# Designing a minibinder against dihydroneopterin aldolase

The target is bacterial dihydroneopterin aldolase: MDKIFLRELKVETIIGFWEWERRLKQVVSIDLEIGTDARIAAACDGIAGTLNYEQLAKRLLEFVGESKYQMVETLATAVGRIVVAEFGAPWVKVSVAKPGAIPKAREVGVVIERTAADYA

The starting binder is: GEEEEEEEEEAMLEQLLSAIELMERRGESLEEIIEFLEDVIEEMEENDNNEFSYFIEQVKKLLARYRAQ

Modelled complex:
């Protein structure tokens, strides 16, 4: 399966369980892999043959920046819904990471995979 | 175990210190930082079943340092 990817989309958001965590926005890092057929885009050499990843990035920056989830799993699930349901992706792999949340780890986060059937 | 509980509280402390660093970079006043730390202590004490006593103690020490400025 061909894939479009978006790596290290950095967004300030409210994420966490405790009220003091939620007082200030934290930076999360979002990675996407999105199923596609690159042959379609190559055949027409045009935007009509591929996912509009610029519009997707803009949509996600706005959505995630305005979100207030407690758990990264919930945020990741909501991101996957946008990619699949709003942008028509057949498959998406979403990674959401919180840098520096564990003292001796660079980041901690979640990786999920979703299709349209997961949101029906 | 015991080692995992201590790491969790240390992770919470690191997150708190990062929040204070951000407040300082944004130019929040000493009084605003003191109020934040007071709010943290209040929230954690309301939810403390002896799970967060180390974290709370560390935040109280930090608050005392800011109050002495």
């Amino acid at each position: 399966m061909d894939k479009i990817f978006l790596r290290e989309l950095k967004v300030e958001t409210i994420i966490g369980f405790w009220e003091w965590e939620r007082r200030l926005k934290q930076v999360v890092s979002i990675d996407l892999e999105i199923g596609t057929d690159a042959r379609i885009a190559a055949a027409c050499d045009g935007i009509a043959g591929t996912l509009n990843y610029e519009q997707l990035a803009k949509r996600l920056l706005e959505f995630v920046g305005e979100s207030k989830y407690q758990m990264v799993e919930t945020l990741a699930t909501a991101v996957g819904r946008i990619v699949v349901a709003e942008f028509g992706a057949p498959w998406v792999k979403v990674s959401v990471a919180k840098p520096g949340a564990i003292p001796k780890a660079r980041e901690v986060g979640v990786v999920i995979e979703r299709t349209a059937a997961d949101y029906a | 175990g015991e080692e995992e509980e201590e790491e969790e509280e240390e992770a919470m402390l690191e997150q708190l210190l990062s929040a204070i660093e951000l407040m300082e970079r944004r130019g929040e006043s000493l009084e605003e930082i003191i109020e934040f730390l007071e709010d943290v202590i209040e929230e954690m004490e309301e939810n403390d079943n002896n799970e967060f006593s180390y974290f709370i103690e560390q935040v109280k020490k930090l608050l005392a340092r800011y109050r002495a400025q």

All structures and outcomes described here are computed predictions, and none has been measured in an experiment.

## Helix 1 and the packing around target W20

What happens when binder helix 1 takes the swaps A11E, S18K and A19F?

Predicted binding is stronger, and this mutant becomes the working design. Binder A19 only grazes target L24, whereas F19 lies against target E21, R23, L24 and Q26. Binder K18 brushes target G100, while position 11 loses target I102 and binder Q15 loses its hydrogen bond to target E21. The new ring plausibly covers surface that alanine cannot reach, though no swap is tested alone.

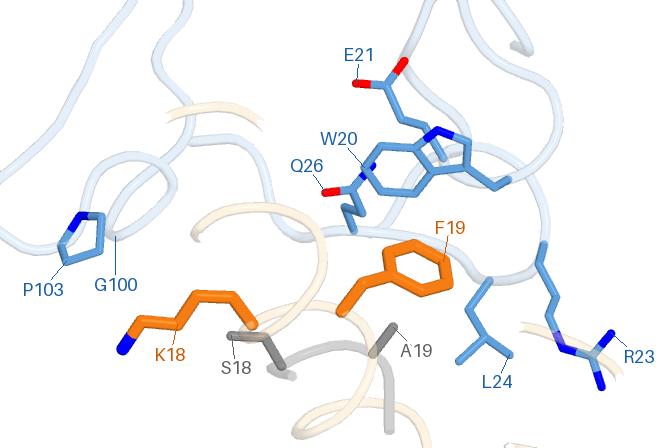
A19F and S18K, with old side chains gray and new ones orange, beside target E21, R23, L24, Q26 and G100 in blue. Dashes in these pictures mark polar contacts in a single prediction; the text goes by what most predictions agree on, which may be fewer bonds.

How does the binder fare with E14T in helix 1 plus V40A and M44Q in helix 2?

It ranks far lower, so the working design stays. The original side chains rest on target P103, W20 and W18, respectively. The mutant cannot be placed reliably on the target, leaving no new contacts to explain the drop.

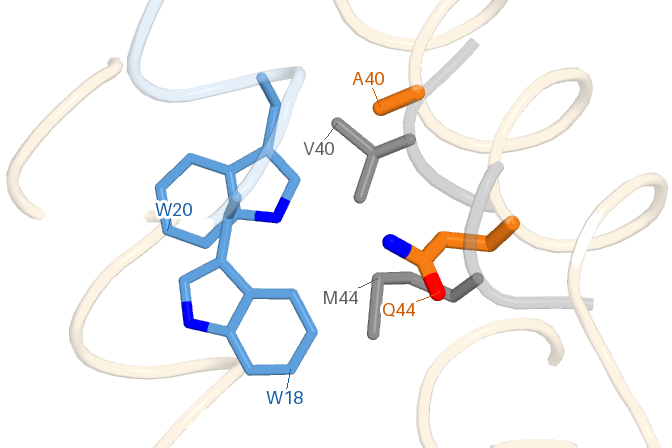
M44Q and V40A beside target W18 and W20.

What if E14T and M44Q come with L22K in helix 1 instead?

Predicted binding is again much weaker, and the swaps are dropped. Binder L22 lies against target L24 in the working design, but the mutant has no dependable binding position. Suspicion falls on the shared pair in this sequence context, although neither mutant isolates it.

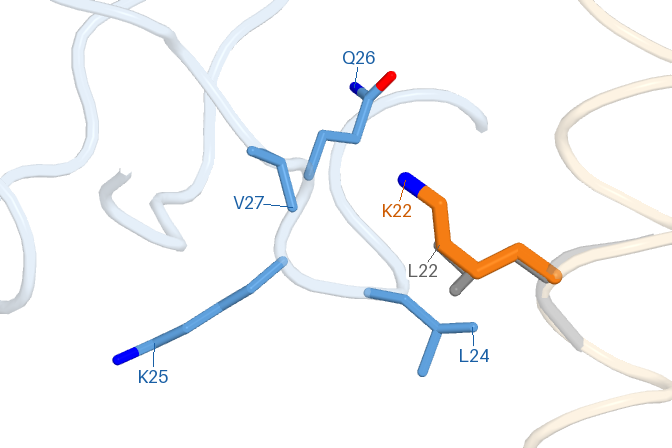
L22K laid onto the earlier design's pose, near target L24, K25, Q26 and V27.

What follows from Q15T in helix 1, E28D in the next loop and V40A in helix 2?

The modelled interaction gets stronger, and all three are kept. Binder T15 settles against target W20, which Q15 only skims, and binder A40 still reaches that ring. Binder position 28 loses a salt bridge to target R23, while binder E11 gains one to target K98 and joins binder E14 against target A101. Smaller side chains around the tryptophan may let the binder seat differently.

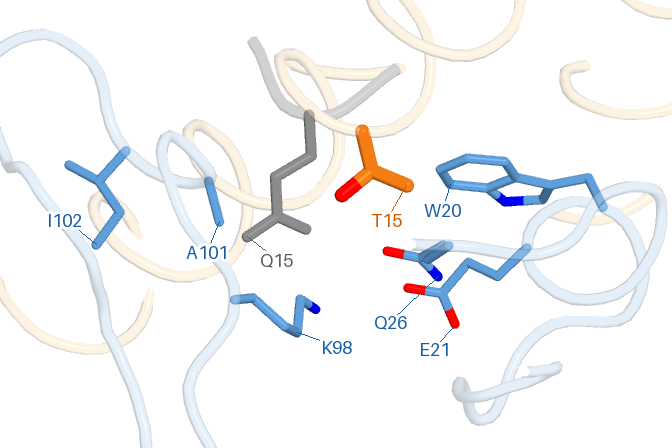
Q15T among target W20, E21, Q26, K98, A101 and I102.

## The target's G100 loop and L24 patch

How do K18W and R26T in helix 1 work with F36W in helix 2?

The set is computed to be strongly unfavorable and is discarded. In the working design, binder K18 hydrogen-bonds to the backbone of target P99 and G100, binder R26 grazes target L24, and binder F36 covers target W20 and R23. The mutant's placement is uncertain, so lost hydrogen bonds and crowding by the tryptophans are only possible causes.

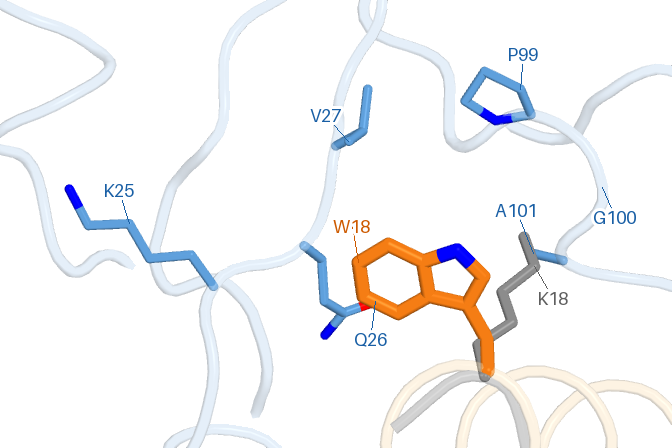
K18W laid onto the earlier design's pose, near target Q26, P99, G100 and A101.

Where does a mutant with E7L and L22K in helix 1 and D48G in a loop rank?

It ranks higher and becomes the working design. Binder L7 meets target I102, where E7 has no lasting contact. Binder K22 keeps the contact with target L24 and adds a salt bridge to target E12. Lysine suits such a spot, with a nonpolar stem for packing and a charged tip for pairing. Binder G48 only brushes target W18, and each swap's share is unknown.

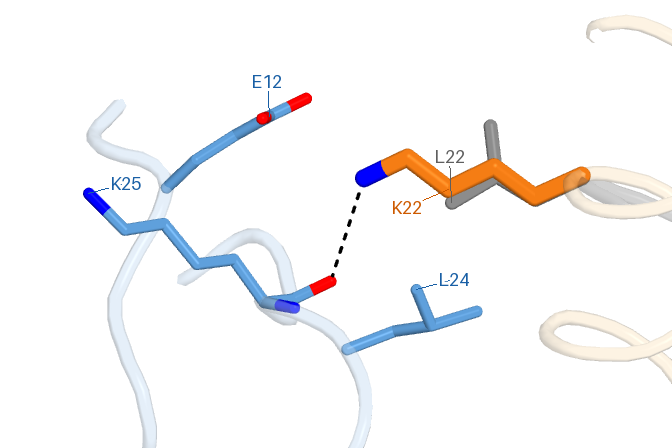
L22K with target E12, L24 and K25.

What do L16F and F19Y in helix 1 do alongside N47D in helix 2?

This mutant is predicted to bind far more weakly and is set aside. Beforehand, binder L16 sits on target W20, binder F19 spans target E21, L24 and Q26, and binder N47 skims target W18. Extra bulk may disturb a close fit, but there is no trustworthy mutant complex to confirm it.

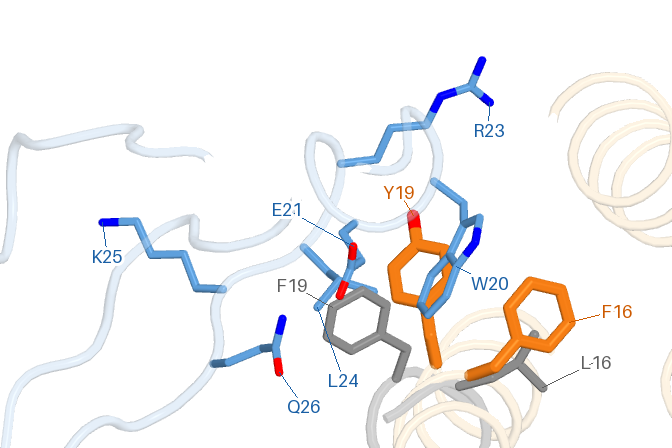
F19Y and L16F near target W20, E21, L24 and Q26.

## The target's W18–W20 stretch and its flanks

What is the effect of E10P in helix 1 with D39L and E43M in helix 2?

Predicted binding is much weaker, with no reliable placement, and the working design stands. Binder D39 normally forms a salt bridge with target R23, while binder E43 hydrogen-bonds to the backbone of target E19 and W20. Nonpolar replacements cannot reproduce these bonds. Binder E10 hardly reaches target A101, but proline there could also distort the helix.

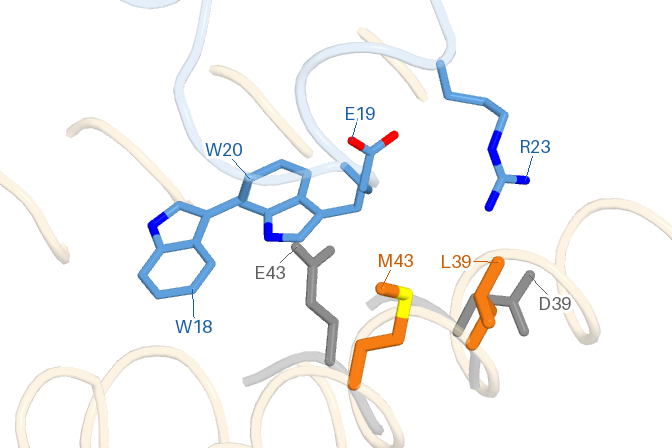
E43M and D39L laid onto the earlier design's pose, by target W18, E19, W20 and R23.

Suppose helix 1 takes E11D while helix 2 takes A40V and E43I: what then?

The mutant ranks far lower and is not kept. Its binding position is unresolved, but isoleucine cannot make binder E43's bonds to the target backbone, and the shorter D11 may fall short of target K98. Valine at binder position 40 fits against target W20 in earlier designs, making it a less obvious cause.

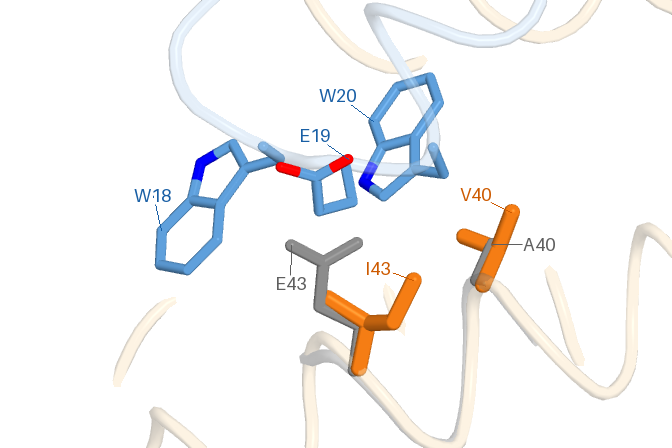
E43I and A40V laid onto the earlier design's pose, by target W18, E19 and W20.

How does the binder respond to L7F and K22L in helix 1 with the loop swap F52N?

The modelled interaction gets weaker, so the working design is unchanged. Binder F7 still contacts target I102. However, binder L22 gives up the salt bridge to target E12 and only grazes target L24, and binder N52 scarcely meets target W18. Losing either the charge pair or F52's aromatic packing could explain the decline.

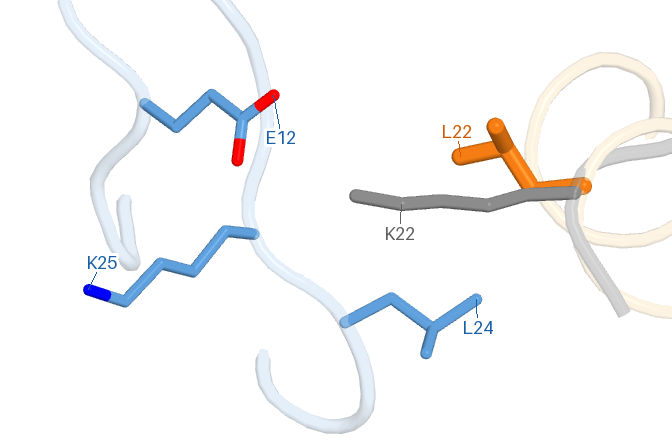
K22L beside target E12, L24 and K25.

What comes of L7V, T15S and K18W, all in helix 1?

They are computed to be very unfavorable and are dropped, with no settled complex to inspect. The first two trim side chains that touch target I102, W20 and Q26, and the third removes the lysine bonded to the target's P99–G100 backbone. Both mutants carrying K18W so far fall steeply, which suggests a poor fit without proving it.

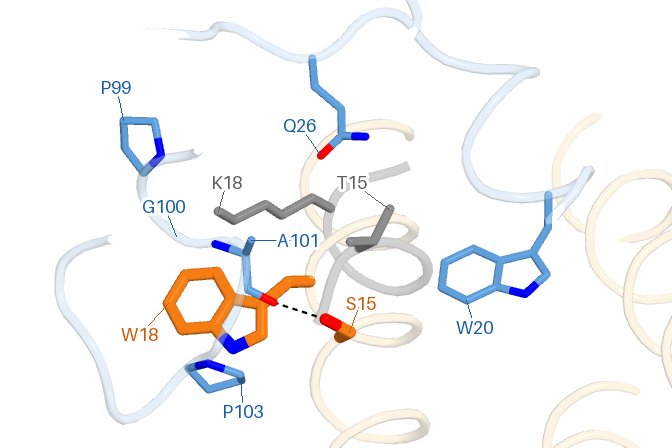
K18W and T15S near target W20, Q26, P99 and G100.

How do A40K and E43R in helix 2 fare with the loop swap F52M?

Predicted binding is far weaker, and none is retained. The original side chains all pack around target W18 or W20. The mutant has no credible pose, but chemistry offers likely reasons: lysine brings bulk and charge into alanine's small space, and arginine cannot accept hydrogen bonds from backbone NH groups as glutamate can.

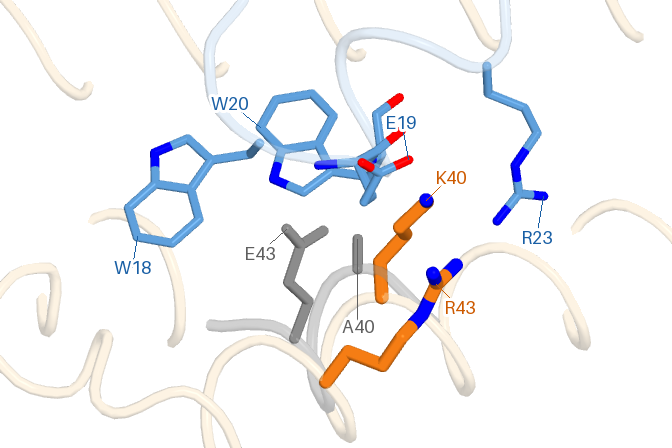
E43R and A40K laid onto the earlier design's pose, by target W18, E19, W20 and R23.

And if E43R is combined with L7A and E11L in helix 1?

This mutant also ranks far lower and is discarded, its placement again uncertain. Besides removing binder E43, it shortens the side chain at position 7 that meets target I102 and deletes the charge paired with target K98. The repeated drops point to E43's backbone bonds, though other swaps always accompany their loss.

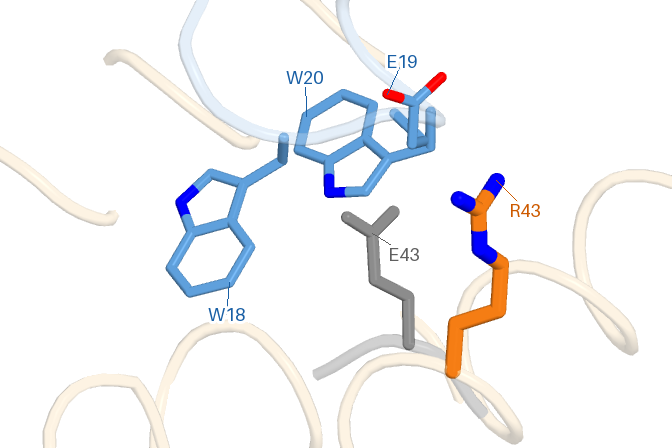
E43R laid onto the earlier design's pose, by target W18, E19 and W20.

## The target-facing side of helix 1

What happens with L7R, M12Y and T15Y along helix 1?

The binder is predicted to bind more weakly, and the working design stays. Binder Y12 adds a hydrogen bond to target W18, and binder Y15 bonds to target E21, Q26 and K98. Yet binder R7 loses target I102, and binder E11 loses its salt bridge to target K98. The tyrosines' new contacts apparently fail to repay those losses.

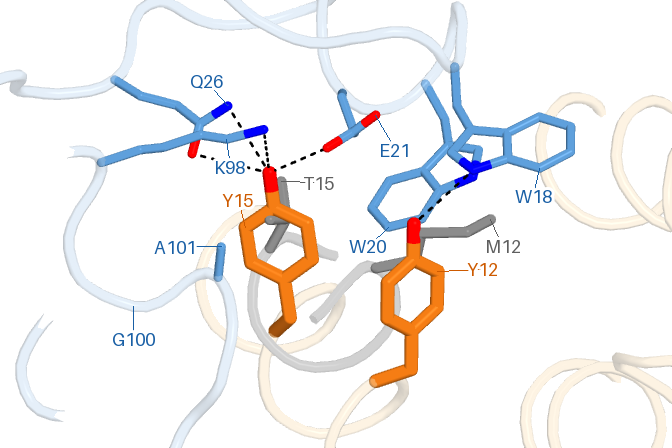
T15Y and M12Y among target W18, W20, E21, Q26 and K98.

Which way do E14S, K18Q and F19N in the same helix move the prediction?

The modelled interaction gets weaker, and the swaps are left behind. Binder S14 and Q18 both hydrogen-bond to the backbone of target G100, but the bond to target P99 disappears. Binder N19 bonds to the backbone of target W20 and keeps target L24, while losing packing against target E21 and Q26. A small polar group seems a poor substitute for the broad ring.

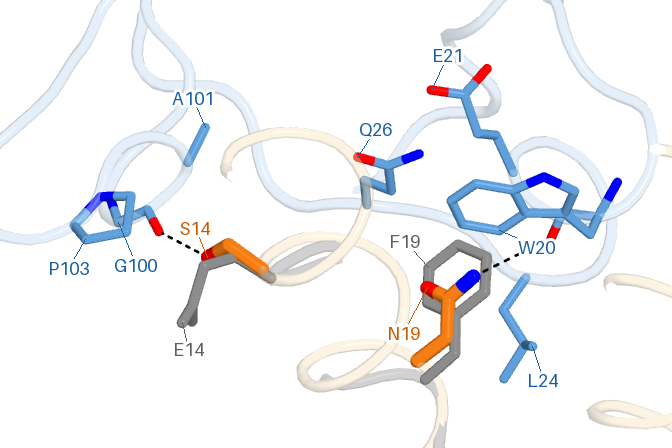
F19N and E14S near target W20, L24, G100 and A101.

What results from E11Q, L16A, F19Y and M23A in helix 1?

The combination is computed to be highly unfavorable and is not adopted. Neutral binder Q11 loses the salt bridge to target K98 and only skims target A101 and I102. Binder Y19 keeps just target L24, binder A23 loses a faint contact there, and binder A16 still meets target W20. Thinner contact along the helix probably accounts for the fall.

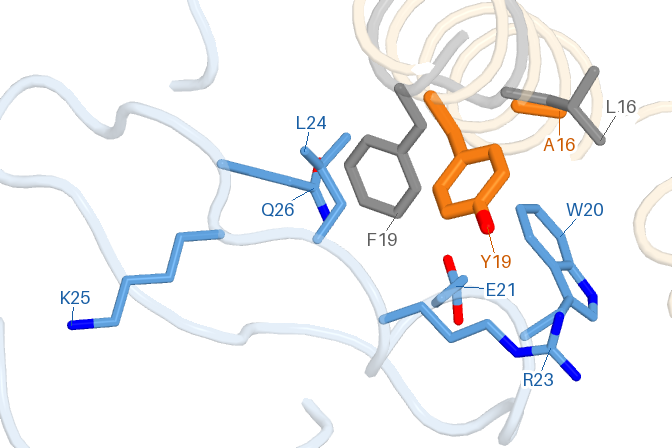
F19Y and L16A beside target W20, E21, L24 and Q26.

How do E8R, E14T and L17Q in helix 1 perform with M44Q in helix 2?

The mutant is predicted to bind more tightly, and all four are kept. Binder R8 makes a salt bridge to target E21, where E8 has no steady contact, although it also nears the like charge of target K98. Binder T14 keeps target A101, binder Q44 keeps target W18 but loses W20, and binder position 17 stays off the interface.

The new salt bridge is a plausible contributor. E14T and M44Q also occur in two much lower-ranked mutants, so their effect appears to depend on the surrounding sequence.

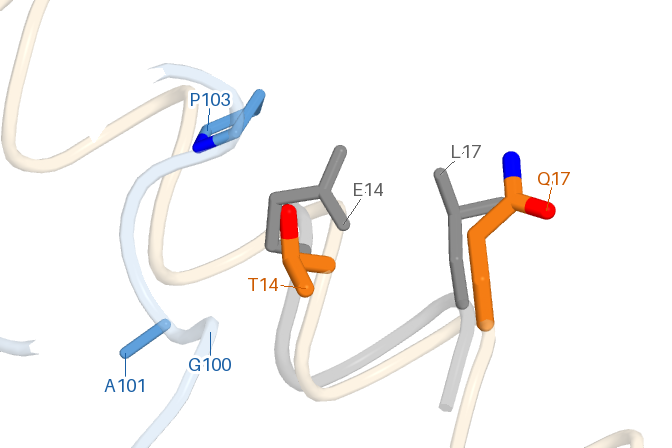
E14T and L17Q near target G100, A101 and P103.

## The whole interface

This last working design is the best overall, ranking far higher than the start, with a confidently predicted interface: GEEEEELREEEMLTTLQKFIEKMERRGDSLEEIIEFLEDAIEEQEENGNNEFSYFIEQVKKLLARYRAQ

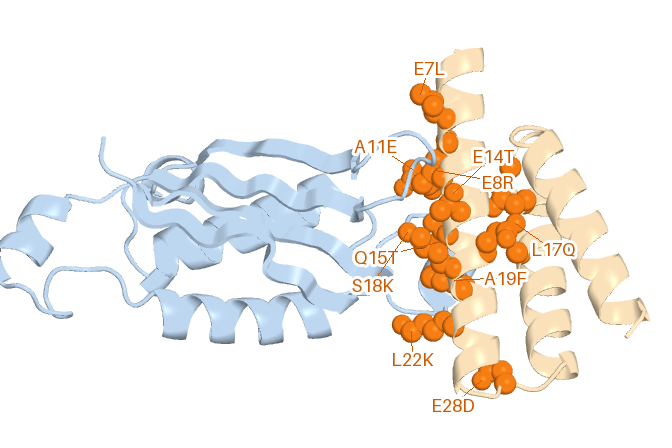
The final complex, with the target pale blue, the binder pale orange and side chains that differ from the start as orange spheres.

The predictions favor a largely nonpolar cradle for target W20, built from binder M12, L16, F36 and F55 with compact T15 and A40. Target W18 is covered by binder E43, Q44 and aromatic F52. At binder position 19 they favor phenylalanine, spread across target E21, L24 and Q26.

Around this core they favor matched charges: binder R8 with target E21, binder E11 with target K98, binder K22 with target E12, and binder D39 with target R23. The target's backbone takes hydrogen bonds too, at E19 and W20 with binder E43 and at P99 with binder K18.

Because the swaps come in groups, advice on single positions is an inference. With that caution, the predictions favor keeping the glutamates at binder positions 11 and 43, and avoiding tryptophan at 18, tyrosine or asparagine at 19, and bulky additions around target W20, even ones that offer extra hydrogen bonds.